Q: What chemical problem does this site pose?

A: The target, an FMN-binding domain-containing protein from Erysipelotrichales, presents a helix mixing acidic and hydrophobic side chains, beside a strand and a loop. A binder must cover the greasy patches while accommodating the charges.

Q: The binder is a nanobody, and both chains are numbered sequentially.

Target: MKKLMLFAMAILLCGCSGNTKKEETKKTVYKDGTYTTTATGYGGEFQVETTIKNDKVVDIVVKEHNETPSIGGVAMEQMIEKMKTENKYDVDTISGATKTSQALKDAVKNAYEKAKNTTE

Starting binder: QVQLQESGGGLVQAGGSLRLSCATSTHISSFLAMAWFRQAPGKEREFVAVLLILVRSTDYANSVKNRFTISRDNAKNTVYLQMNSLKPEDTAVYYCAASTKPFSYSDPEEYDNWGQGTQVTVSS

Folding the sequences together gives this model.
Amino acid sequence: MKKLMLFAMAILLCGCSGNTKKEETKKTVYKDGTYTTTATGYGGEFQVETTIKNDKVVDIVVKEHNETPSIGGVAMEQMIEKMKTENKYDVDTISGATKTSQALKDAVKNAYEKAKNTTE
Amino acid sequence: QVQLQESGGGLVQAGGSLRLSCATSTHISSFLAMAWFRQAPGKEREFVAVLLILVRSTDYANSVKNRFTISRDNAKNTVYLQMNSLKPEDTAVYYCAASTKPFSYSDPEEYDNWGQGTQVTVSS
């Protein structure tokens, strides 16, 4: 009786918001935040921090790494610029630096996966 | 539009140290590479050091490895070249350069933005 009335009133209240409370109605797929993921390049493992705000990649920081500057280093710089400009992880790999390029793509892809709003 | 201004050059005895500064008129994150080159009289401009801005990597010409260190201060929009254990062979005009698309960062032709240079003279 008392619990039933409270549930009914709460249901009526939620009825207006129930169809509008989905995270997707805010037009965001991803949670704002900085996500740390691992890449395994030619020089070994390194960490990538990807910052997402309003469903956009606003920053990508490569932590300490042992990639060759003239090969993997320049490749990652070009790819990060494209990822931020095009707002996606799936940019073309750089010729001559395929392993490093793929490692960076995978790390940023995994950051997007961590950032997804989870509804189960 | 982008202005690069070197400072800190001068006369120093062999074994001494100098720190060069390169101030930029824009945020250094607007570049992908900032580098130091040098030119001795009658010689071609040669690569000294580079800082890859986004991935925070550095590289050096073999002749300066372990003696020179490139670094940055983002708040001041400034890149530095710390030069230790200076030799007479380091005598040159030192140039700061910046690029938005470094494909081969040891090649001066990859850089569209240059400072006016600062003289470093190392006496024996």

What evidence is there?

A: All structures and binding effects are evaluated computationally, not measured. Each variant is compared with the reference, the best design so far.

Q: How would you classify the predicted effect of the binder mutations L32V/L54R/P102L on binding?

A: Increased, making this the reference. In CDR2, R54 keeps leucine's packing on target I80, adding salt bridges to E77 and E81 and a backbone hydrogen bond to V62. V32 in CDR1 settles against E77. In CDR3, where proline only grazed the helix, L102 packs on V74 and hydrogen-bonds to Q78 through backbone. Any of these could contribute.

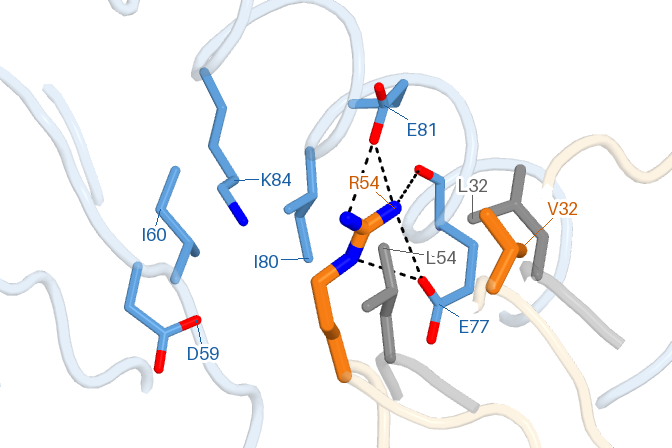
L54R and L32V near target E77, I80 and E81, with old side chains gray, new ones orange and target residues blue. Each close-up shows one of several predicted models, with close polar atoms joined by dashes; the text goes by what most predictions agree on, which may be fewer bonds.

Q: In what direction, if any, would S57P move modelled binding?

A: Sharply downward, with no reliable pose. Serine only brushes target H65 and P69 here, so proline may instead be distorting the CDR2 backbone.

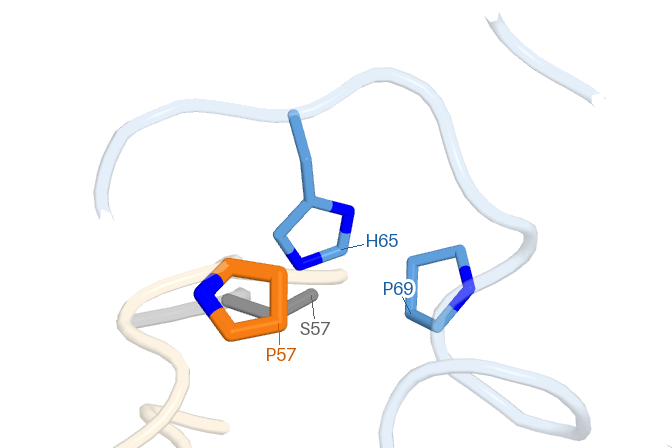
S57P beside target H65 and P69.

Q: Which way does V32I/I53L/R54P push predicted binding?

A: Far downward, leaving no credible pose. Proline lacks arginine's charge and backbone NH, which could disrupt bonding to target E77 and V62, but the two conservative mutations cannot be cleared.

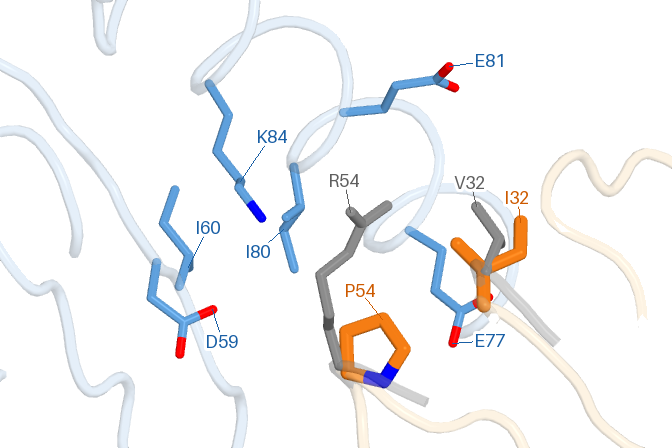
R54P and V32I near target E77, I80 and E81.

Q: Does F103L gain or lose predicted affinity?

A: Neither, so the reference stays. Both hydrophobic side chains at this CDR3 position merely skim target V74 and Q78, suggesting that the ring contributes little.

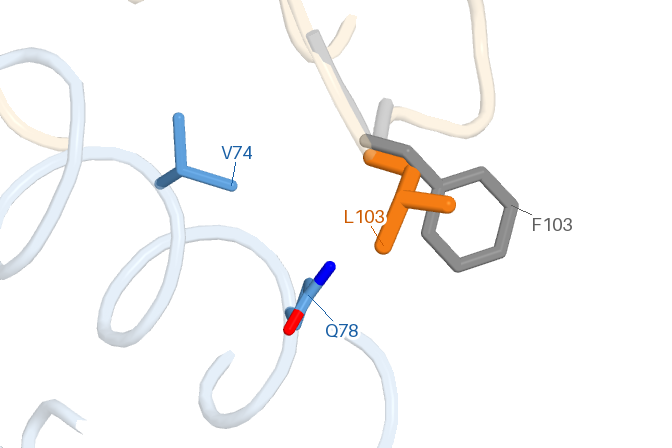
F103L beside target V74 and Q78.

Q: How would you classify the modelled effect of V32L on binding?

A: Increased, and this becomes the reference. Restoring leucine shifts packing from target E77 to E81, while binder L102 picks up E77. The longer side chain probably covers the helix better, and the earlier gain seems to have come despite valine.

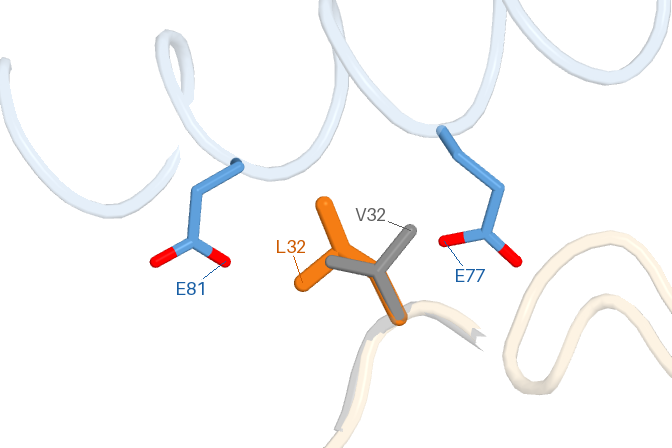
V32L beside target E77 and E81.

Q: Where would L52V/T58Y move predicted binding?

A: Steeply downward, without a dependable pose. In CDR2, L52 lies on target G73 and E77, which valine may be too short to reach. Tyrosine also adds bulk where T58 hardly meets P69, so the cause is unresolved.

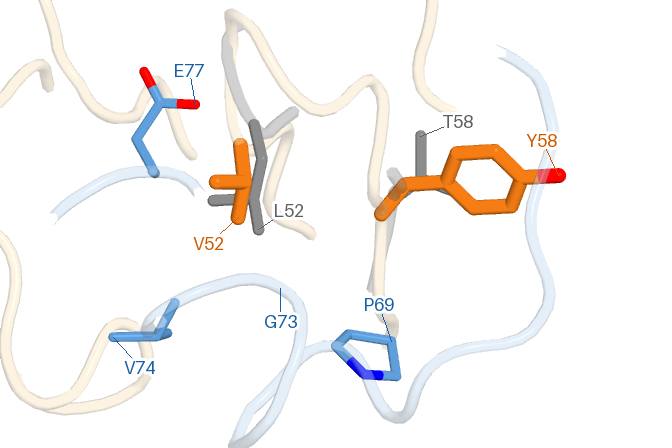
L52V and T58Y near target P69, G73 and E77.

Q: In which direction does L102Y push computed binding?

A: Far downward. Leucine's packing on target V74 and E77 and the backbone hydrogen bond to Q78 give way to packing on Q78 alone. The aromatic ring apparently fits poorly against the helix.

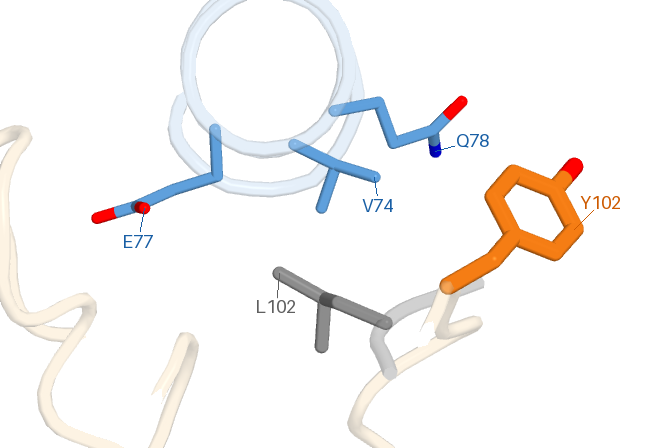
L102Y beside target V74, E77 and Q78.

Q: Is L32F/I53T expected to gain or lose affinity?

A: It loses affinity. F32 still packs on target E81, and T53 retains isoleucine's backbone hydrogen bond to E77. These unchanged contacts do not explain the loss.

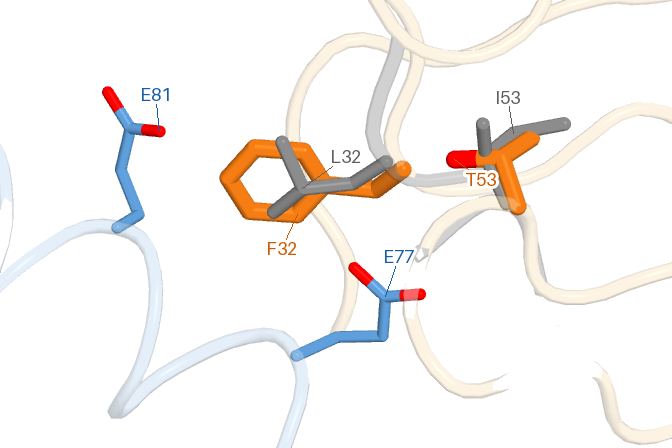
L32F and I53T near target E77 and E81.

Q: How would you classify predicted binding for R54L/L102P/S106T?

A: Decreased. L54 still packs on target I80 but lacks the backbone bond to V62. P102 gives up the Q78 bond and only grazes V74 and E77. Neither residue at CDR3 position 106 makes lasting contact, so the two reversions are the likelier causes.

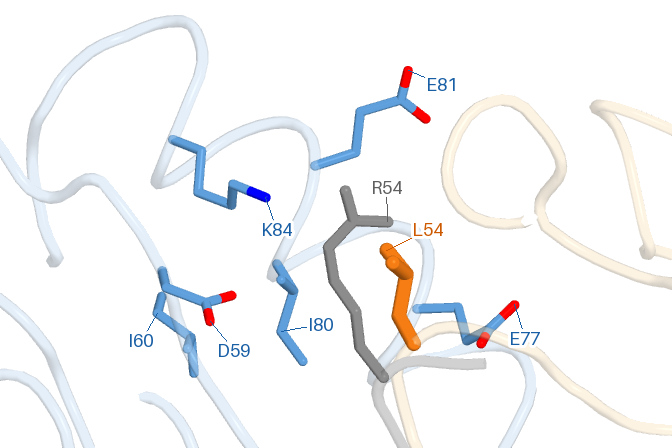
R54L near target E77, I80 and E81.

Q: In what direction, if any, would R54H/F103N move modelled binding?

A: Upward, giving a new reference. In the outgoing reference, R54 shows no salt bridges and sits near the like charge of target K84. H54 keeps the backbone bonds and I80 packing while hydrogen-bonding to both E77 and K84. N103 bonds to Q78, which phenylalanine scarcely reached. Better polar pairing at either position could explain the gain.

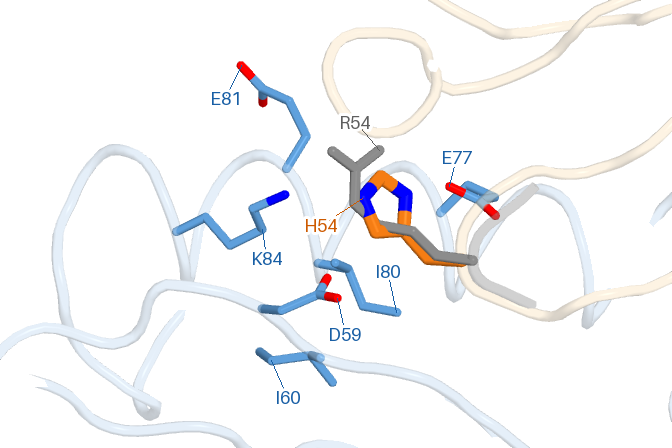
R54H near target E77, I80 and K84.

Q: Which way does L32R/S57D/D59N push predicted binding?

A: Strongly downward, with no trustworthy pose. In the reference, L32 packs on target E77 and E81, S57 hydrogen-bonds to H65, and binder D59 in CDR2 rests on P69. All three change charge together, so none can be singled out.

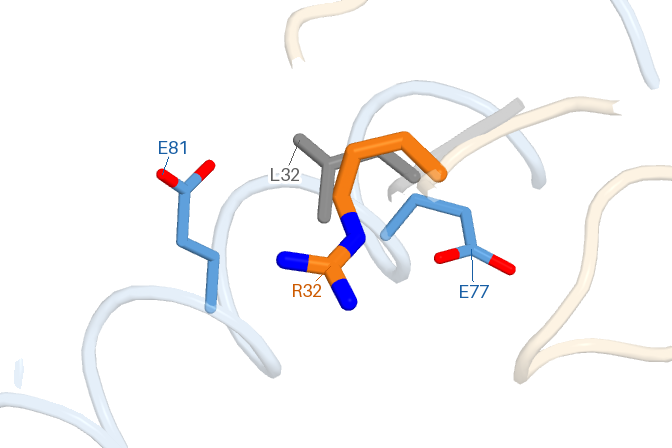
L32R beside target E77 and E81.

Q: Does L32R/L102I gain or lose computed affinity?

A: It loses affinity. R32 forms a salt bridge with target E77 but approaches the positive K84. I102 keeps the backbone bond to Q78 yet loses V74 packing, and binder N103 lets go of Q78. These costs plausibly outweigh the salt bridge.

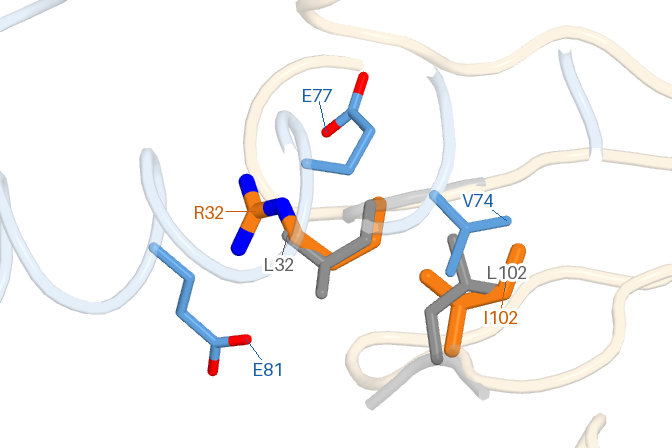
L102I and L32R near target V74, E77 and E81.

Q: How would you classify the predicted effect of V55I on binding?

A: Essentially unchanged, so valine stays. Both CDR2 residues pack on target V62, G73, M76 and E77, with backbone hydrogen bonds to H65 and E77. Isoleucine adds packing on H65, but valine seemingly fills this largely hydrophobic spot well enough.

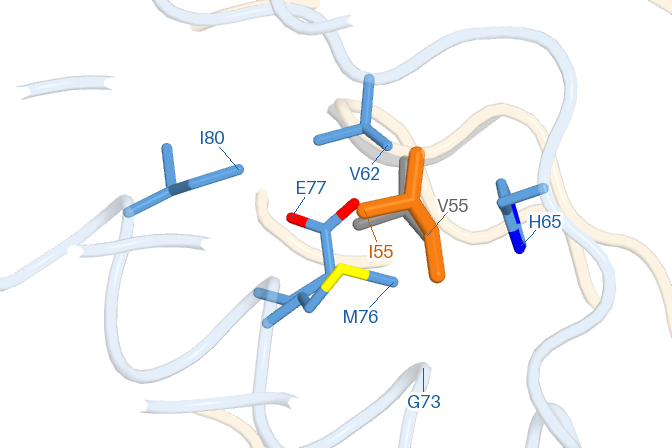
V55I among target V62, H65, G73, M76 and E77.

Q: Where would H54W/L102V move modelled binding?

A: Downward. Tryptophan extends packing to target E81 and K84 but loses histidine's side-chain hydrogen bonds to E77 and K84. V102 still contacts V74 and Q78, while binder N103 loses its Q78 bond. Extra packing may not repay the lost polar contacts, though neither mutation is isolated.

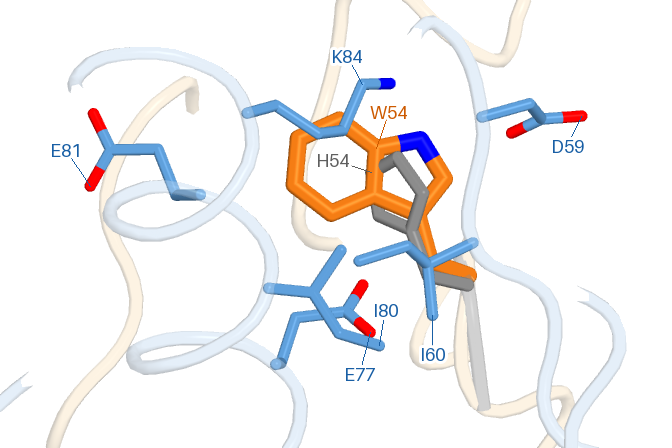
H54W near target E77, I80, E81 and K84.

Q: In which direction does L52S/R56F push predicted binding?

A: Downward. Serine gains a hydrogen bond to target E77 but abandons leucine's packing on P69 and G73. Further along CDR2, F56 keeps arginine's contact with V61 and adds K63. Lost hydrophobic cover at 52 is a plausible cause, though F56 may contribute.

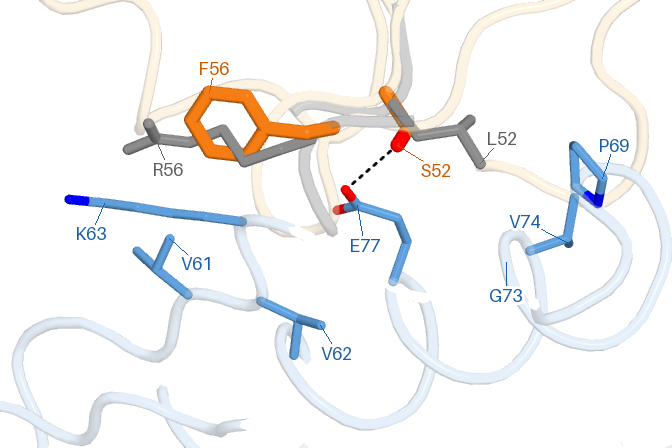
L52S and R56F near target V61, K63, P69, G73 and E77.

Q: Is L52R/S57N/N103W expected to gain or lose affinity?

A: It loses heavily, and no convincing pose emerges. Larger residues replace L52 over target G73, S57 at H65 and N103 at Q78. Crowding or lost hydrogen bonds could be responsible.

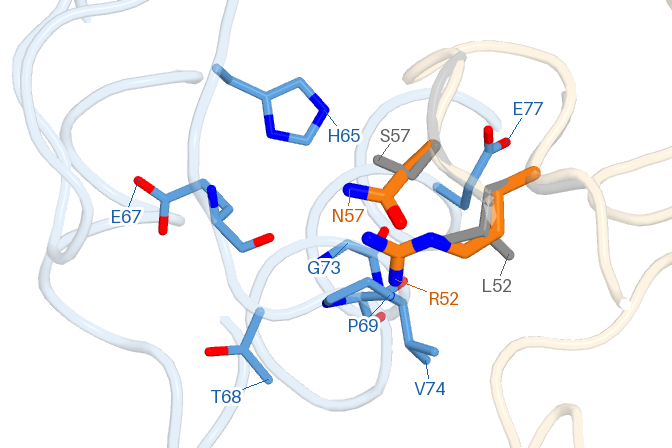
L52R and S57N near target H65, P69, G73 and E77, with the variant laid onto the reference's pose.

Q: Which design is best overall?

A: The one carrying L54H/P102L/F103N relative to the start. Its predicted binding is far better, and its interface is modelled confidently.

Final binder: QVQLQESGGGLVQAGGSLRLSCATSTHISSFLAMAWFRQAPGKEREFVAVLLIHVRSTDYANSVKNRFTISRDNAKNTVYLQMNSLKPEDTAVYYCAASTKLNSYSDPEEYDNWGQGTQVTVSS

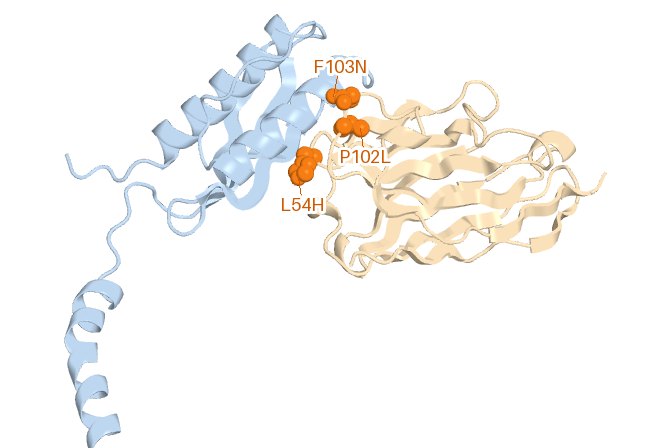
The final complex, with the target pale blue, the binder pale orange and side chains differing from the start as orange spheres.

Q: What does this target want from a binder?

A: The predictions favor a CDR2 whose backbone at 53 to 55 hydrogen-bonds to target V62, H65 and E77. Around it, they favor leucine at 52 over G73, valine or isoleucine at 55 against M76, and small, polar serine at 57 beside H65. At 54, histidine suits the oppositely charged E77 and K84.

Along the helix, they favor leucine at 32 against E77 and E81, leucine at 102 on V74, and asparagine at 103 for Q78, although H54 and N103 only appear as a pair of mutations. Binder Y105, never varied, covers P69, S70 and V74.

They disfavor proline at 57, tyrosine at 102 and valine at 32. On evidence from combined mutations only, they also disfavor proline at 54, replacing L52, and trading these leucines or H54 for a salt bridge or more bulk.